The target, an HTH asnC-type domain-containing protein: MRKIMSEDTLTPTDITLLTLLQQDARTTNQALAEAVNLSPSPCWRKVKKLEEDKVILGYHAALDRRKIGLGVMVFVRVSIDSHSEAQARRFEQEVMELENVVACYSIGGDADFLLQVVSRDLDAYAEFAMSVLRRLPGIKEMQSMFVLKEIKPFQTLPVSSPAAGRH

The starting binder, 75 residues long: DDDDRRRRRIDIEPQLILTNDDDDEEDEAQLAVVKALFRAVFAIGKAALEQGDYNVQAELRLLVFDARRRRRRRR

Backbone model:
Amino acid sequence: MRKIMSEDTLTPTDITLLTLLQQDARTTNQALAEAVNLSPSPCWRKVKKLEEDKVILGYHAALDRRKIGLGVMVFVRVSIDSHSEAQARRFEQEVMELENVVACYSIGGDADFLLQVVSRDLDAYAEFAMSVLRRLPGIKEMQSMFVLKEIKPFQTLPVSSPAAGRH
Amino acid sequence: DDDDRRRRRIDIEPQLILTNDDDDEEDEAQLAVVKALFRAVFAIGKAALEQGDYNVQAELRLLVFDARRRRRRRR
């Protein structure tokens, strides 16, 4: 069990910095420093340490997939016939190279994976499933679950958990 | 008021058995069937959702077998 104290946990300053950066990563160091009552130099060093410690993994633009032509999103449950770690690792390695697979999770028992796939349209997804996914190492089954509506797409992670409810 | 639709999953889970034998003509025929099924499954799911059927899931299950295995179809 992790202690909540400063050695193994985020400080209140860290939480504020992360919250602001998740809301707008273009927030200036000056604005961050003011929000946490630090001068710019120590504020910059705290953010840098969060980056060096891999608490902040990077910065990316959030895109609207439909406006960039990716009209279809599918979650795919995949089962493979894997009797060895080597076979499962081959599957994982090949999936890592697929641009249209934007996420892949091992979600359970023997070799069950959940893929998140984007494509231009349903026909393009069918072509991808048949020419690429079907040929993945050990593939036995693909269950395509079509996203019909994105009600709450991924946005930000709660930093003040378990003390959620900050306003 | 009939709210049972909000609690039911729509059962649109057809399955198709695919062969993995590099027969290009079979692959083209399978692709055409898969495209038709994906379109139907998606259209049914979208229509249900637009009518307020909240617990709709649209799924298609593809089973992949070696070249000697026959397709199994839902009848």

The site comprised a helical stretch of the target, from Leu122 to Arg135, and a strand from Lys140 to Phe146 with its flanking loops. The binder laid its helix against the helical stretch and paired its third strand with the target's strand. Below, residues numbered up to 75 are the binder's, and those from 122 onward are the target's. All structures and binding effects were computational predictions, with no experimental measurements behind them.

## Variant 1: positions 18, 42 and 58

The replacements were leucine 18 to tyrosine, phenylalanine 42 to tryptophan and alanine 58 to aspartate. Leu18 had touched Met130 and Arg134, and Phe42 had touched Leu122, Phe146 and Leu148. Ala58 had rested against Leu148 and made a backbone hydrogen bond with Phe146.

Predicted affinity was lower than for the starting design, which remained the running best. Trp42 kept the same neighbours, but Tyr18 and Asp58 made no lasting contact, and the binder shifted. A charge beside nonpolar Leu148 may have disturbed the strand pairing.

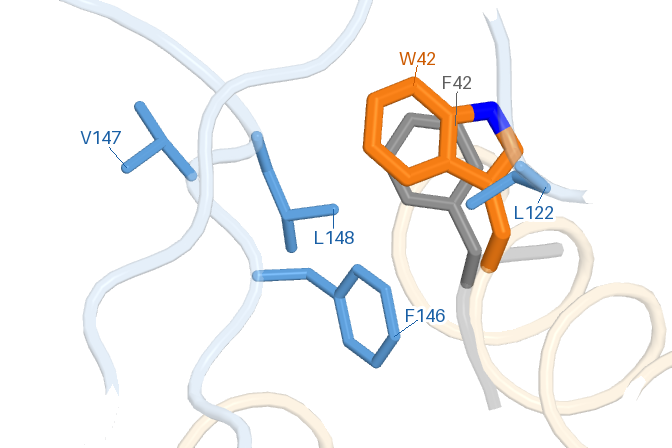
Phenylalanine 42 to tryptophan beside Leu122, Phe146 and Leu148, with the old side chain gray, the new one orange and target residues blue. In every panel, a dashed line is a polar contact in that particular model; the text goes by what most predictions agree on, which may be fewer bonds.

## Variant 2: positions 20, 38 and 49

This variant changed asparagine 20 to serine, phenylalanine 38 to tyrosine and leucine 49 to tyrosine. Asn20 had grazed Arg134 and Arg135, Phe38 had met Tyr125, Ala126 and Phe146, and Leu49 had met Leu148 and Lys149.

Predicted affinity was essentially unchanged, so the starting design stayed. Tyr38 added a hydrogen bond to Ser144, while Tyr49 lost Leu148 and Ser20 remained peripheral. Gains and losses may have cancelled.

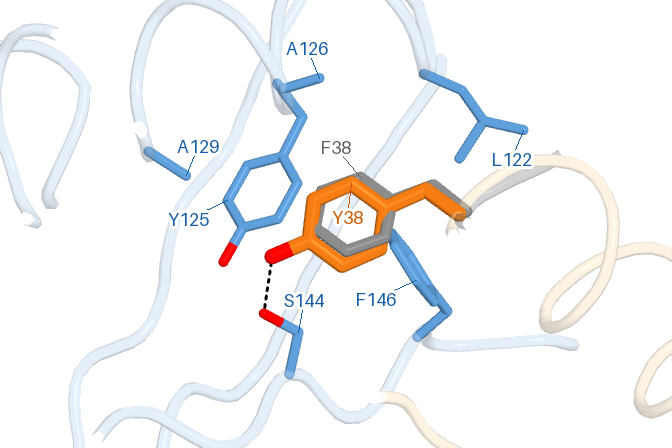
Phenylalanine 38 to tyrosine among Tyr125, Ala126, Ser144 and Phe146.

## Variant 3: positions 34 and 35

Valine 34 to leucine was paired with lysine 35 to asparagine. Val34 had touched Ala126 and Met130, while Lys35 had lain against Asp123 and formed a salt bridge with Glu127.

The pair lowered predicted affinity and was dropped. Leu34 kept the same partners, and Asn35 hydrogen-bonded to Asp123 but lost Glu127. A short, neutral amide probably suited this acidic patch less well than lysine.

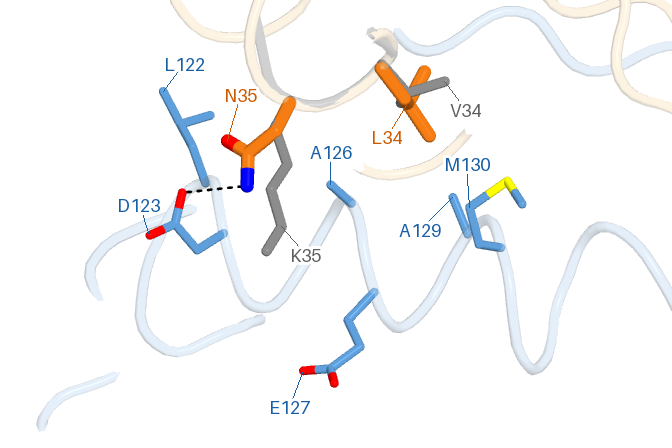
Lysine 35 to asparagine and valine 34 to leucine near Asp123, Ala126, Glu127 and Met130.

## Variant 4: positions 38 and 59

The replacements were phenylalanine 38 to methionine and glutamate 59 to serine. Phe38 had sat against Tyr125, Ala126 and Phe146, and Glu59 had touched Met145 and hydrogen-bonded to Gln143.

Predicted affinity was higher, and this became the running best. Met38 kept the ring's partners, while Ser59 retained Met145 without the hydrogen bond. The contacts did not explain the gain. Flexible methionine may have fitted more comfortably, or removing the glutamate may have helped.

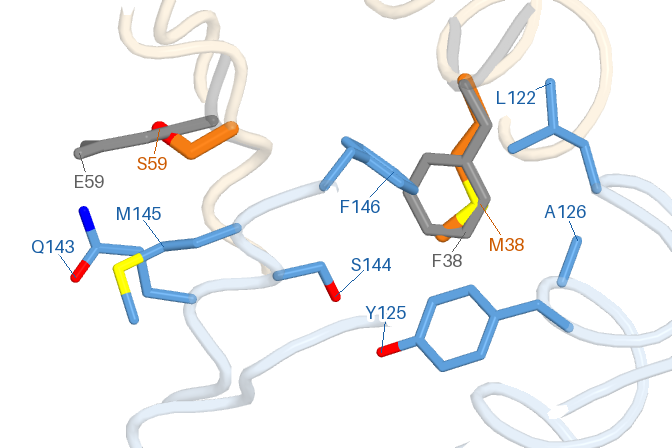
Phenylalanine 38 to methionine and glutamate 59 to serine, with Tyr125, Ala126, Gln143, Met145 and Phe146.

## Variant 5: positions 18, 41 and 63

Variant 4 received leucine 18 to valine, valine 41 to isoleucine and leucine 63 to isoleucine. Leu18 had contacted Met130 and Arg134, Val41 had contacted Phe146, and Leu63 had contacted Glu141.

Predicted affinity rose, making variant 5 the running best, with Met38 and Ser59 carried forward. Val18 and Ile41 kept their partners, and Ile63 only skimmed Lys140 and Glu141. Elsewhere, Gln30 reached Met130, Lys35 reached Ala126, and Ser59 took over from Glu13 in bonding to Gln143. The beta-branched residues at 18 and 63 may have steadied their strands, though no replacement was tested alone.

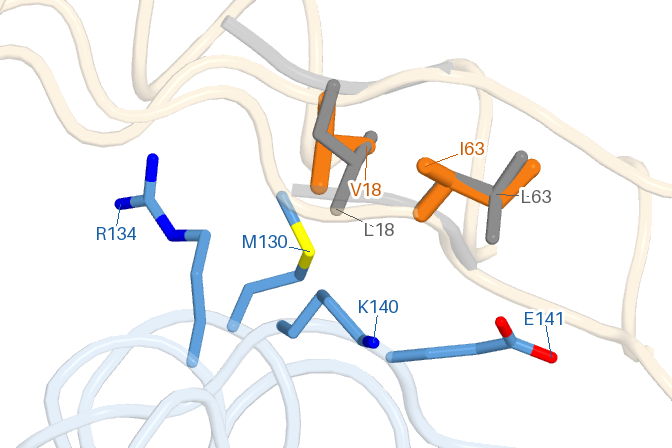
Leucine 18 to valine and leucine 63 to isoleucine, with Met130, Arg134, Lys140 and Glu141.

## Variant 6: positions 42 and 70

Phenylalanine 42 to proline came with arginine 70 to leucine. Phe42 had spanned Leu122, Phe146 and Leu148, whereas Arg70 had no regular partner.

Predicted affinity fell below that of variant 5, which was kept. Pro42 missed Leu148, Lys46 lost its hydrogen bond to that residue's backbone, and Leu70 stayed clear of the target. Proline, small and lacking a backbone NH, probably both underfilled the patch and strained the helix.

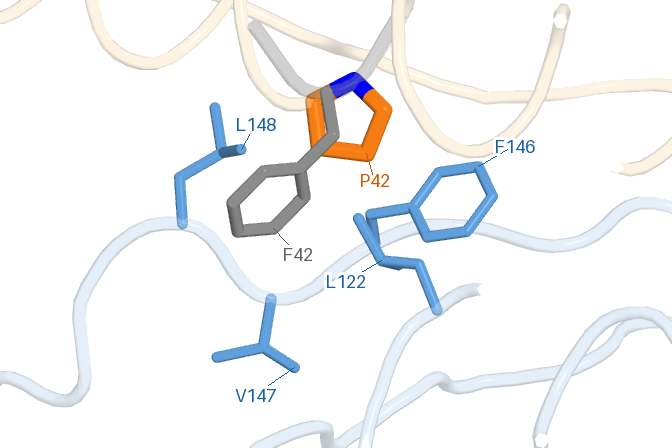
Phenylalanine 42 to proline beside Leu122, Phe146 and Leu148.

## Variant 7: positions 42 and 64

Here the replacements were phenylalanine 42 to asparagine and valine 64 to glutamate. Phe42 had covered Leu122, Phe146 and Leu148. Val64 had touched Arg134, Ile139 and Lys140, pairing with the last through its backbone.

Predicted affinity was much lower, and neither was kept. Asn42 reached only Leu122, and Ala58 lost its backbone bond with Phe146. Glu64 gained a salt bridge with Arg134 but lost Ile139. Both positions probably needed nonpolar side chains.

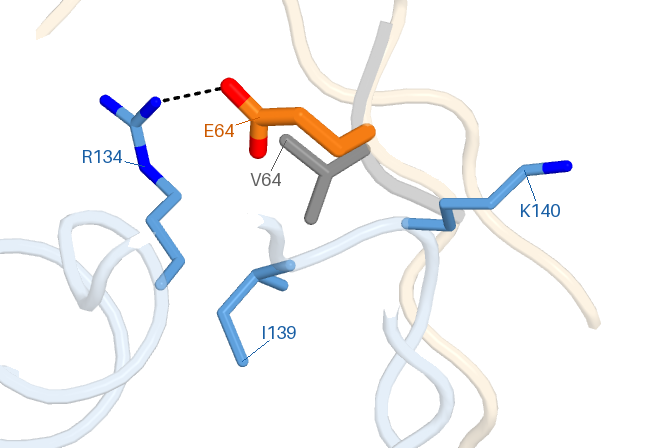
Valine 64 to glutamate near Arg134, Ile139 and Lys140.

## Variant 8: positions 70, 73 and 75

The binder's tail received arginine 70 to leucine, arginine 73 to alanine and arginine 75 to glutamine. None of these arginines had consistently touched the target.

The variant had lower predicted affinity and was set aside. The new residues made no lasting contact either, so contacts offered no explanation. The loss of positive charge may have mattered indirectly.

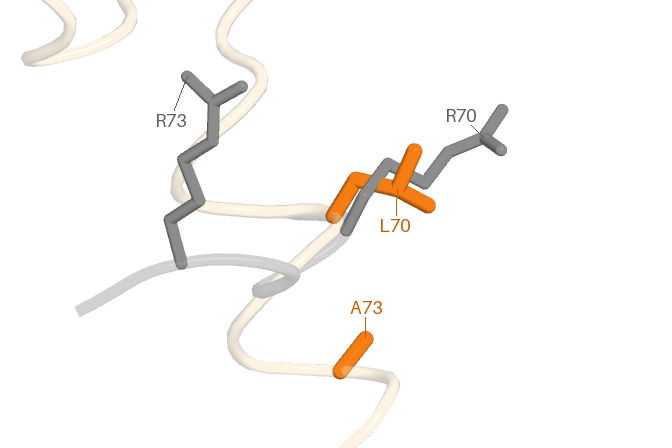
Arginine 73 to alanine and arginine 70 to leucine, with the old binder laid onto the new pose and no target residue close enough to draw.

## Variant 9: positions 31 and 57

Leucine 31 to alanine was combined with glutamine 57 to leucine. Leu31 had nestled against Ala126, Glu127 and Met130, while Gln57 had only brushed Gln143.

Predicted affinity dropped sharply, leaving variant 5 in place. Ala31 merely grazed Met130, as Leu57 did Leu148, and neighbouring Gln30 and Lys35 lost contacts too. Alanine was probably too short to hold the helices together.

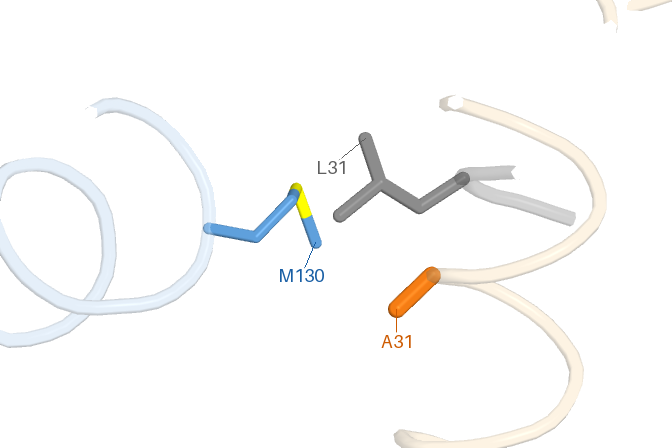
Leucine 31 to alanine near Met130, with the old binder laid onto the new pose.

## Variant 10: positions 37, 38 and 63

This variant carried leucine 37 to alanine, methionine 38 to phenylalanine and isoleucine 63 to proline. Leu37 had no steady partner, Met38 had touched Tyr125, Ala126 and Phe146, and Ile63 had skimmed Lys140 and Glu141.

With much lower predicted affinity, it was discarded. Phe38 added Ser144, and contacts at 37 and 63 were unchanged, but Arg61 no longer lay against Glu141. Since the starting design had accommodated Phe38, distortion of the pairing strand by proline was a likelier cause.

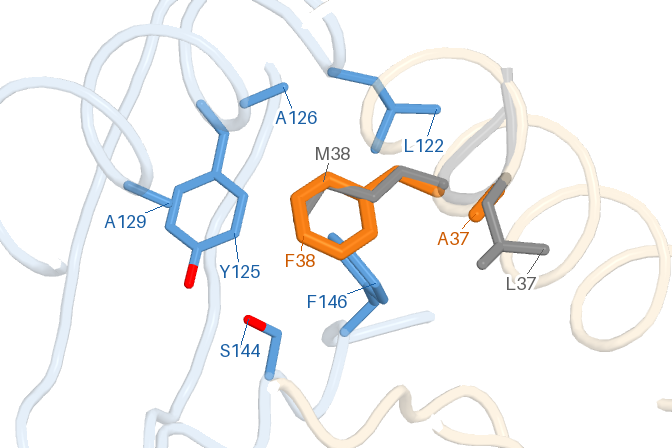
Methionine 38 to phenylalanine and leucine 37 to alanine, with Tyr125, Ala126, Ser144 and Phe146.

## Variant 11: positions 20, 21 and 38

The replacements were asparagine 20 to histidine, aspartate 21 to asparagine and methionine 38 to leucine. Asn20 and Asp21 had lain at the fringe of Arg134 and Arg135, and Met38 against Tyr125, Ala126 and Phe146.

A large fall in predicted affinity left the running best unchanged. His20 stayed peripheral and Asn21 drifted away. Leu38 kept methionine's partners, but Ile41 lost Phe146. Leucine's branching may have displaced its neighbours, or the arginines may have favored a negative charge nearby.

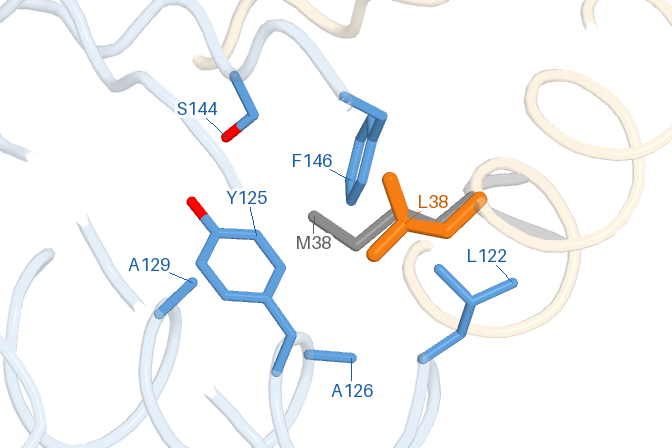
Methionine 38 to leucine among Tyr125, Ala126 and Phe146.

## Variant 12: positions 59 and 61

Serine 59 to leucine accompanied arginine 61 to alanine. Ser59 had touched Met145 and hydrogen-bonded to Gln143, and Arg61 had formed a salt bridge with Glu141.

Predicted affinity was far lower, and the pair was dropped. Leu59 had no steady partner, Ala61 only brushed Ser144 and Met145, and the binder moved, separating Asp27 from Arg135. The polar side chains had probably helped align the strands.

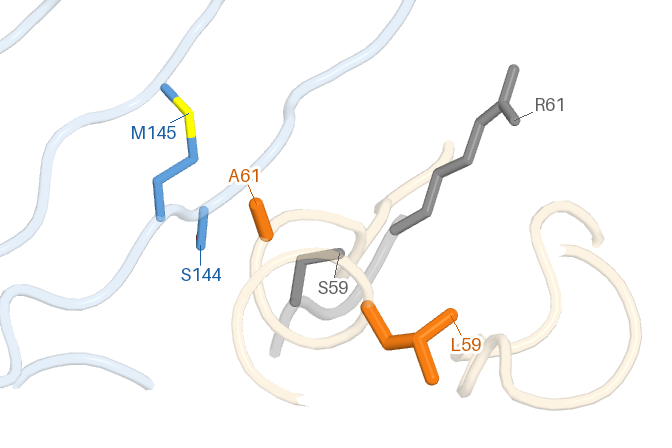
Arginine 61 to alanine and serine 59 to leucine near Ser144 and Met145, with the old binder laid onto the new pose.

## Variant 13: positions 19, 42 and 62

The replacements were threonine 19 to glutamine, phenylalanine 42 to isoleucine and leucine 62 to glutamate. Thr19's backbone had hydrogen-bonded to Arg134, Phe42 had touched Leu122, Phe146 and Leu148, and Leu62 had met Met142 through packing and a backbone bond.

These greatly lowered predicted affinity and were not retained. Gln19 lost its bond, and Ile42 fell short of Leu148. Glu62 kept its contacts, but placing a charge against methionine was probably costly.

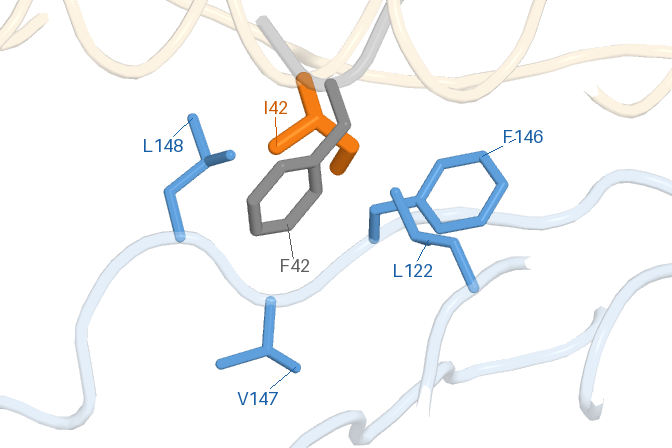
Phenylalanine 42 to isoleucine beside Leu122, Phe146 and Leu148.

## Variant 14: positions 20 and 64

Asparagine 20 to lysine was paired with valine 64 to tyrosine. Asn20 had grazed Arg134, Arg135 and Ile139, while Val64 had sat among Arg134, Ile139 and Lys140.

Predicted affinity was lower, so variant 5 stayed. Tyr64 extended to Glu141 and Met142, but Val18 lost Arg134 and Gln30 lost Met130. The ring may have crowded the interface, and the arginines may have repelled Lys20, which made no lasting contact.

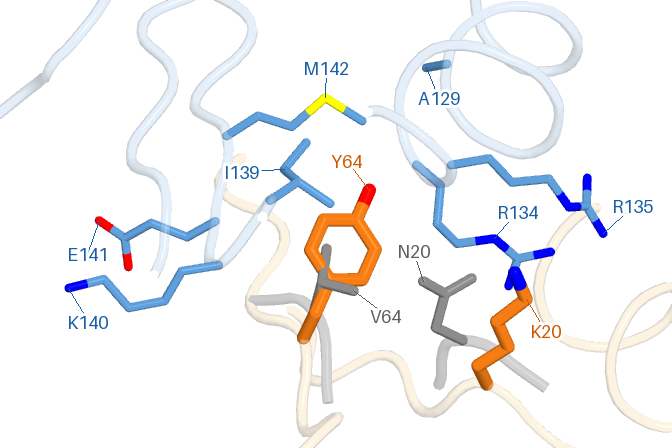
Valine 64 to tyrosine and asparagine 20 to lysine near Arg134, Arg135, Ile139 and Met142.

## Variant 15: positions 58 and 60

This variant changed alanine 58 to leucine and leucine 60 to tyrosine. Ala58 had touched Leu148 and bonded to the backbone of Phe146, and Leu60 to that of Ser144.

Predicted affinity fell steeply, and both were dropped. Tyr60 kept its bond, but Leu58 lost contact and Val56 parted from Leu148. Because aspartate had also detached at 58, there was probably room only for a small side chain.

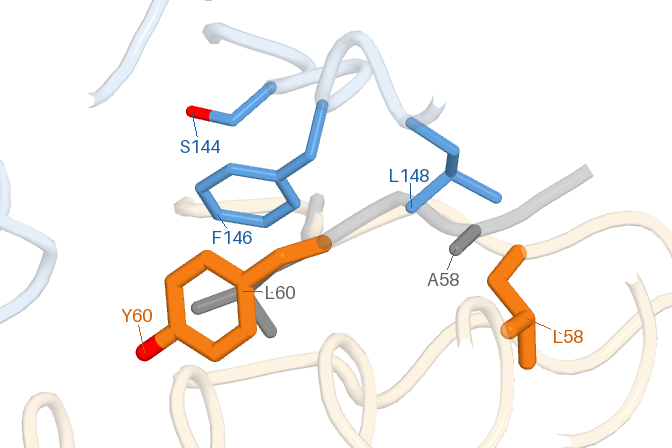
Leucine 60 to tyrosine and alanine 58 to leucine, with Ser144, Phe146 and Leu148.

## Variant 16: positions 30 and 64

Glutamine 30 to leucine came with valine 64 to glutamate. Gln30 had rested on Met130, and Val64 against Arg134, Ile139 and Lys140.

Much lower predicted affinity again left variant 5 in place. Both positions kept their partners, and Glu64 added a salt bridge with Arg134. As in variant 7, that bridge may not have repaid the cost of stripping water from a carboxylate, though Leu30 could also have contributed.

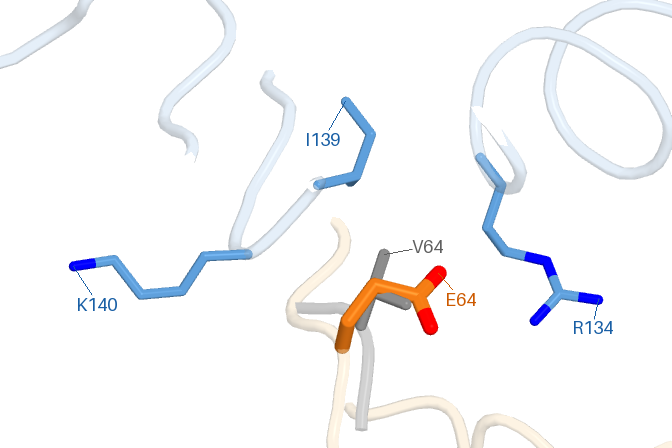
Valine 64 to glutamate beside Arg134, Ile139 and Lys140.

## Variant 17: positions 31, 56 and 62

The replacements were leucine 31 to isoleucine, valine 56 to isoleucine and leucine 62 to arginine. Leu31 had touched Ala126, Glu127 and Met130, Val56 had touched Leu148, and Leu62 had paired with Met142.

Predicted affinity was far lower, and the variant was dropped. The binder could not be placed reliably, so its contacts were unknown. A long, charged side chain against Met142 was a plausible cause, consistent with variant 13.

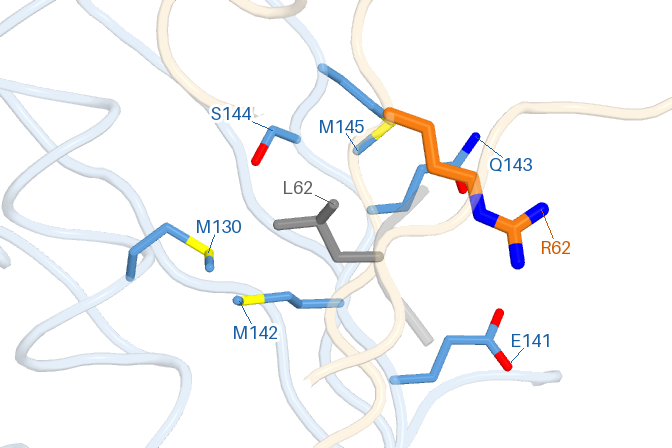
Leucine 62 to arginine near Met130 and Met142, with the variant laid onto the earlier design's pose.

## The overall best

Variant 5 was the overall best, with a confidently modelled interface and much higher predicted affinity than the start. It carried Val18, Met38, Ile41, Ser59 and Ile63.

Its sequence: DDDDRRRRRIDIEPQLIVTNDDDDEEDEAQLAVVKALMRAIFAIGKAALEQGDYNVQASLRLIVFDARRRRRRRR

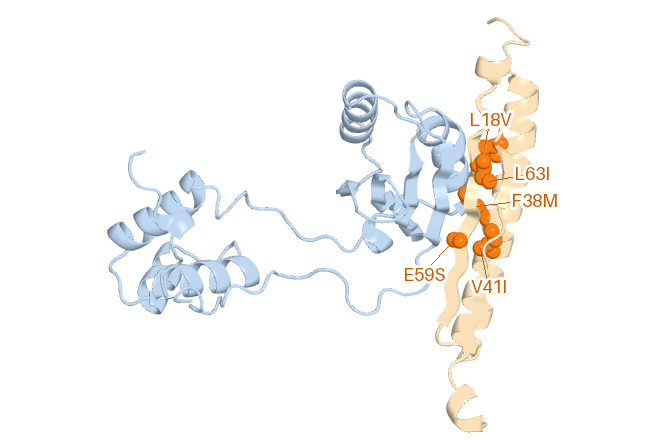
The whole final complex, with the target pale blue, the binder pale orange and side chains that differ from the start as orange spheres.

Because replacements came in groups, the preferences at single positions were inferences. The predictions favored a nonpolar helix face: leucine at 31 against Ala126 and Met130, methionine at 38 against Tyr125, isoleucine at 41 against Phe146, and phenylalanine at 42 reaching from Leu122 to Leu148. Around it, they favored keeping complementary charges, with Lys35 facing Glu127 and Asp27 facing Arg134 and Arg135.

Along the strand, they favored unbroken backbone pairing at 58, 60, 62 and 64, with small alanine at 58, nonpolar leucine at 62 and compact valine at 64. Between these, Ser59 and Arg61 supplied polar partners for Gln143 and Glu141.

The predictions disfavored proline in the helix or pairing strand, smaller side chains at 31 or 42, bulk at 58 or 64, charge at 58, 62 or 64, and removal of the tail's arginines. An added hydrogen bond or salt bridge was not in itself enough to raise predicted affinity.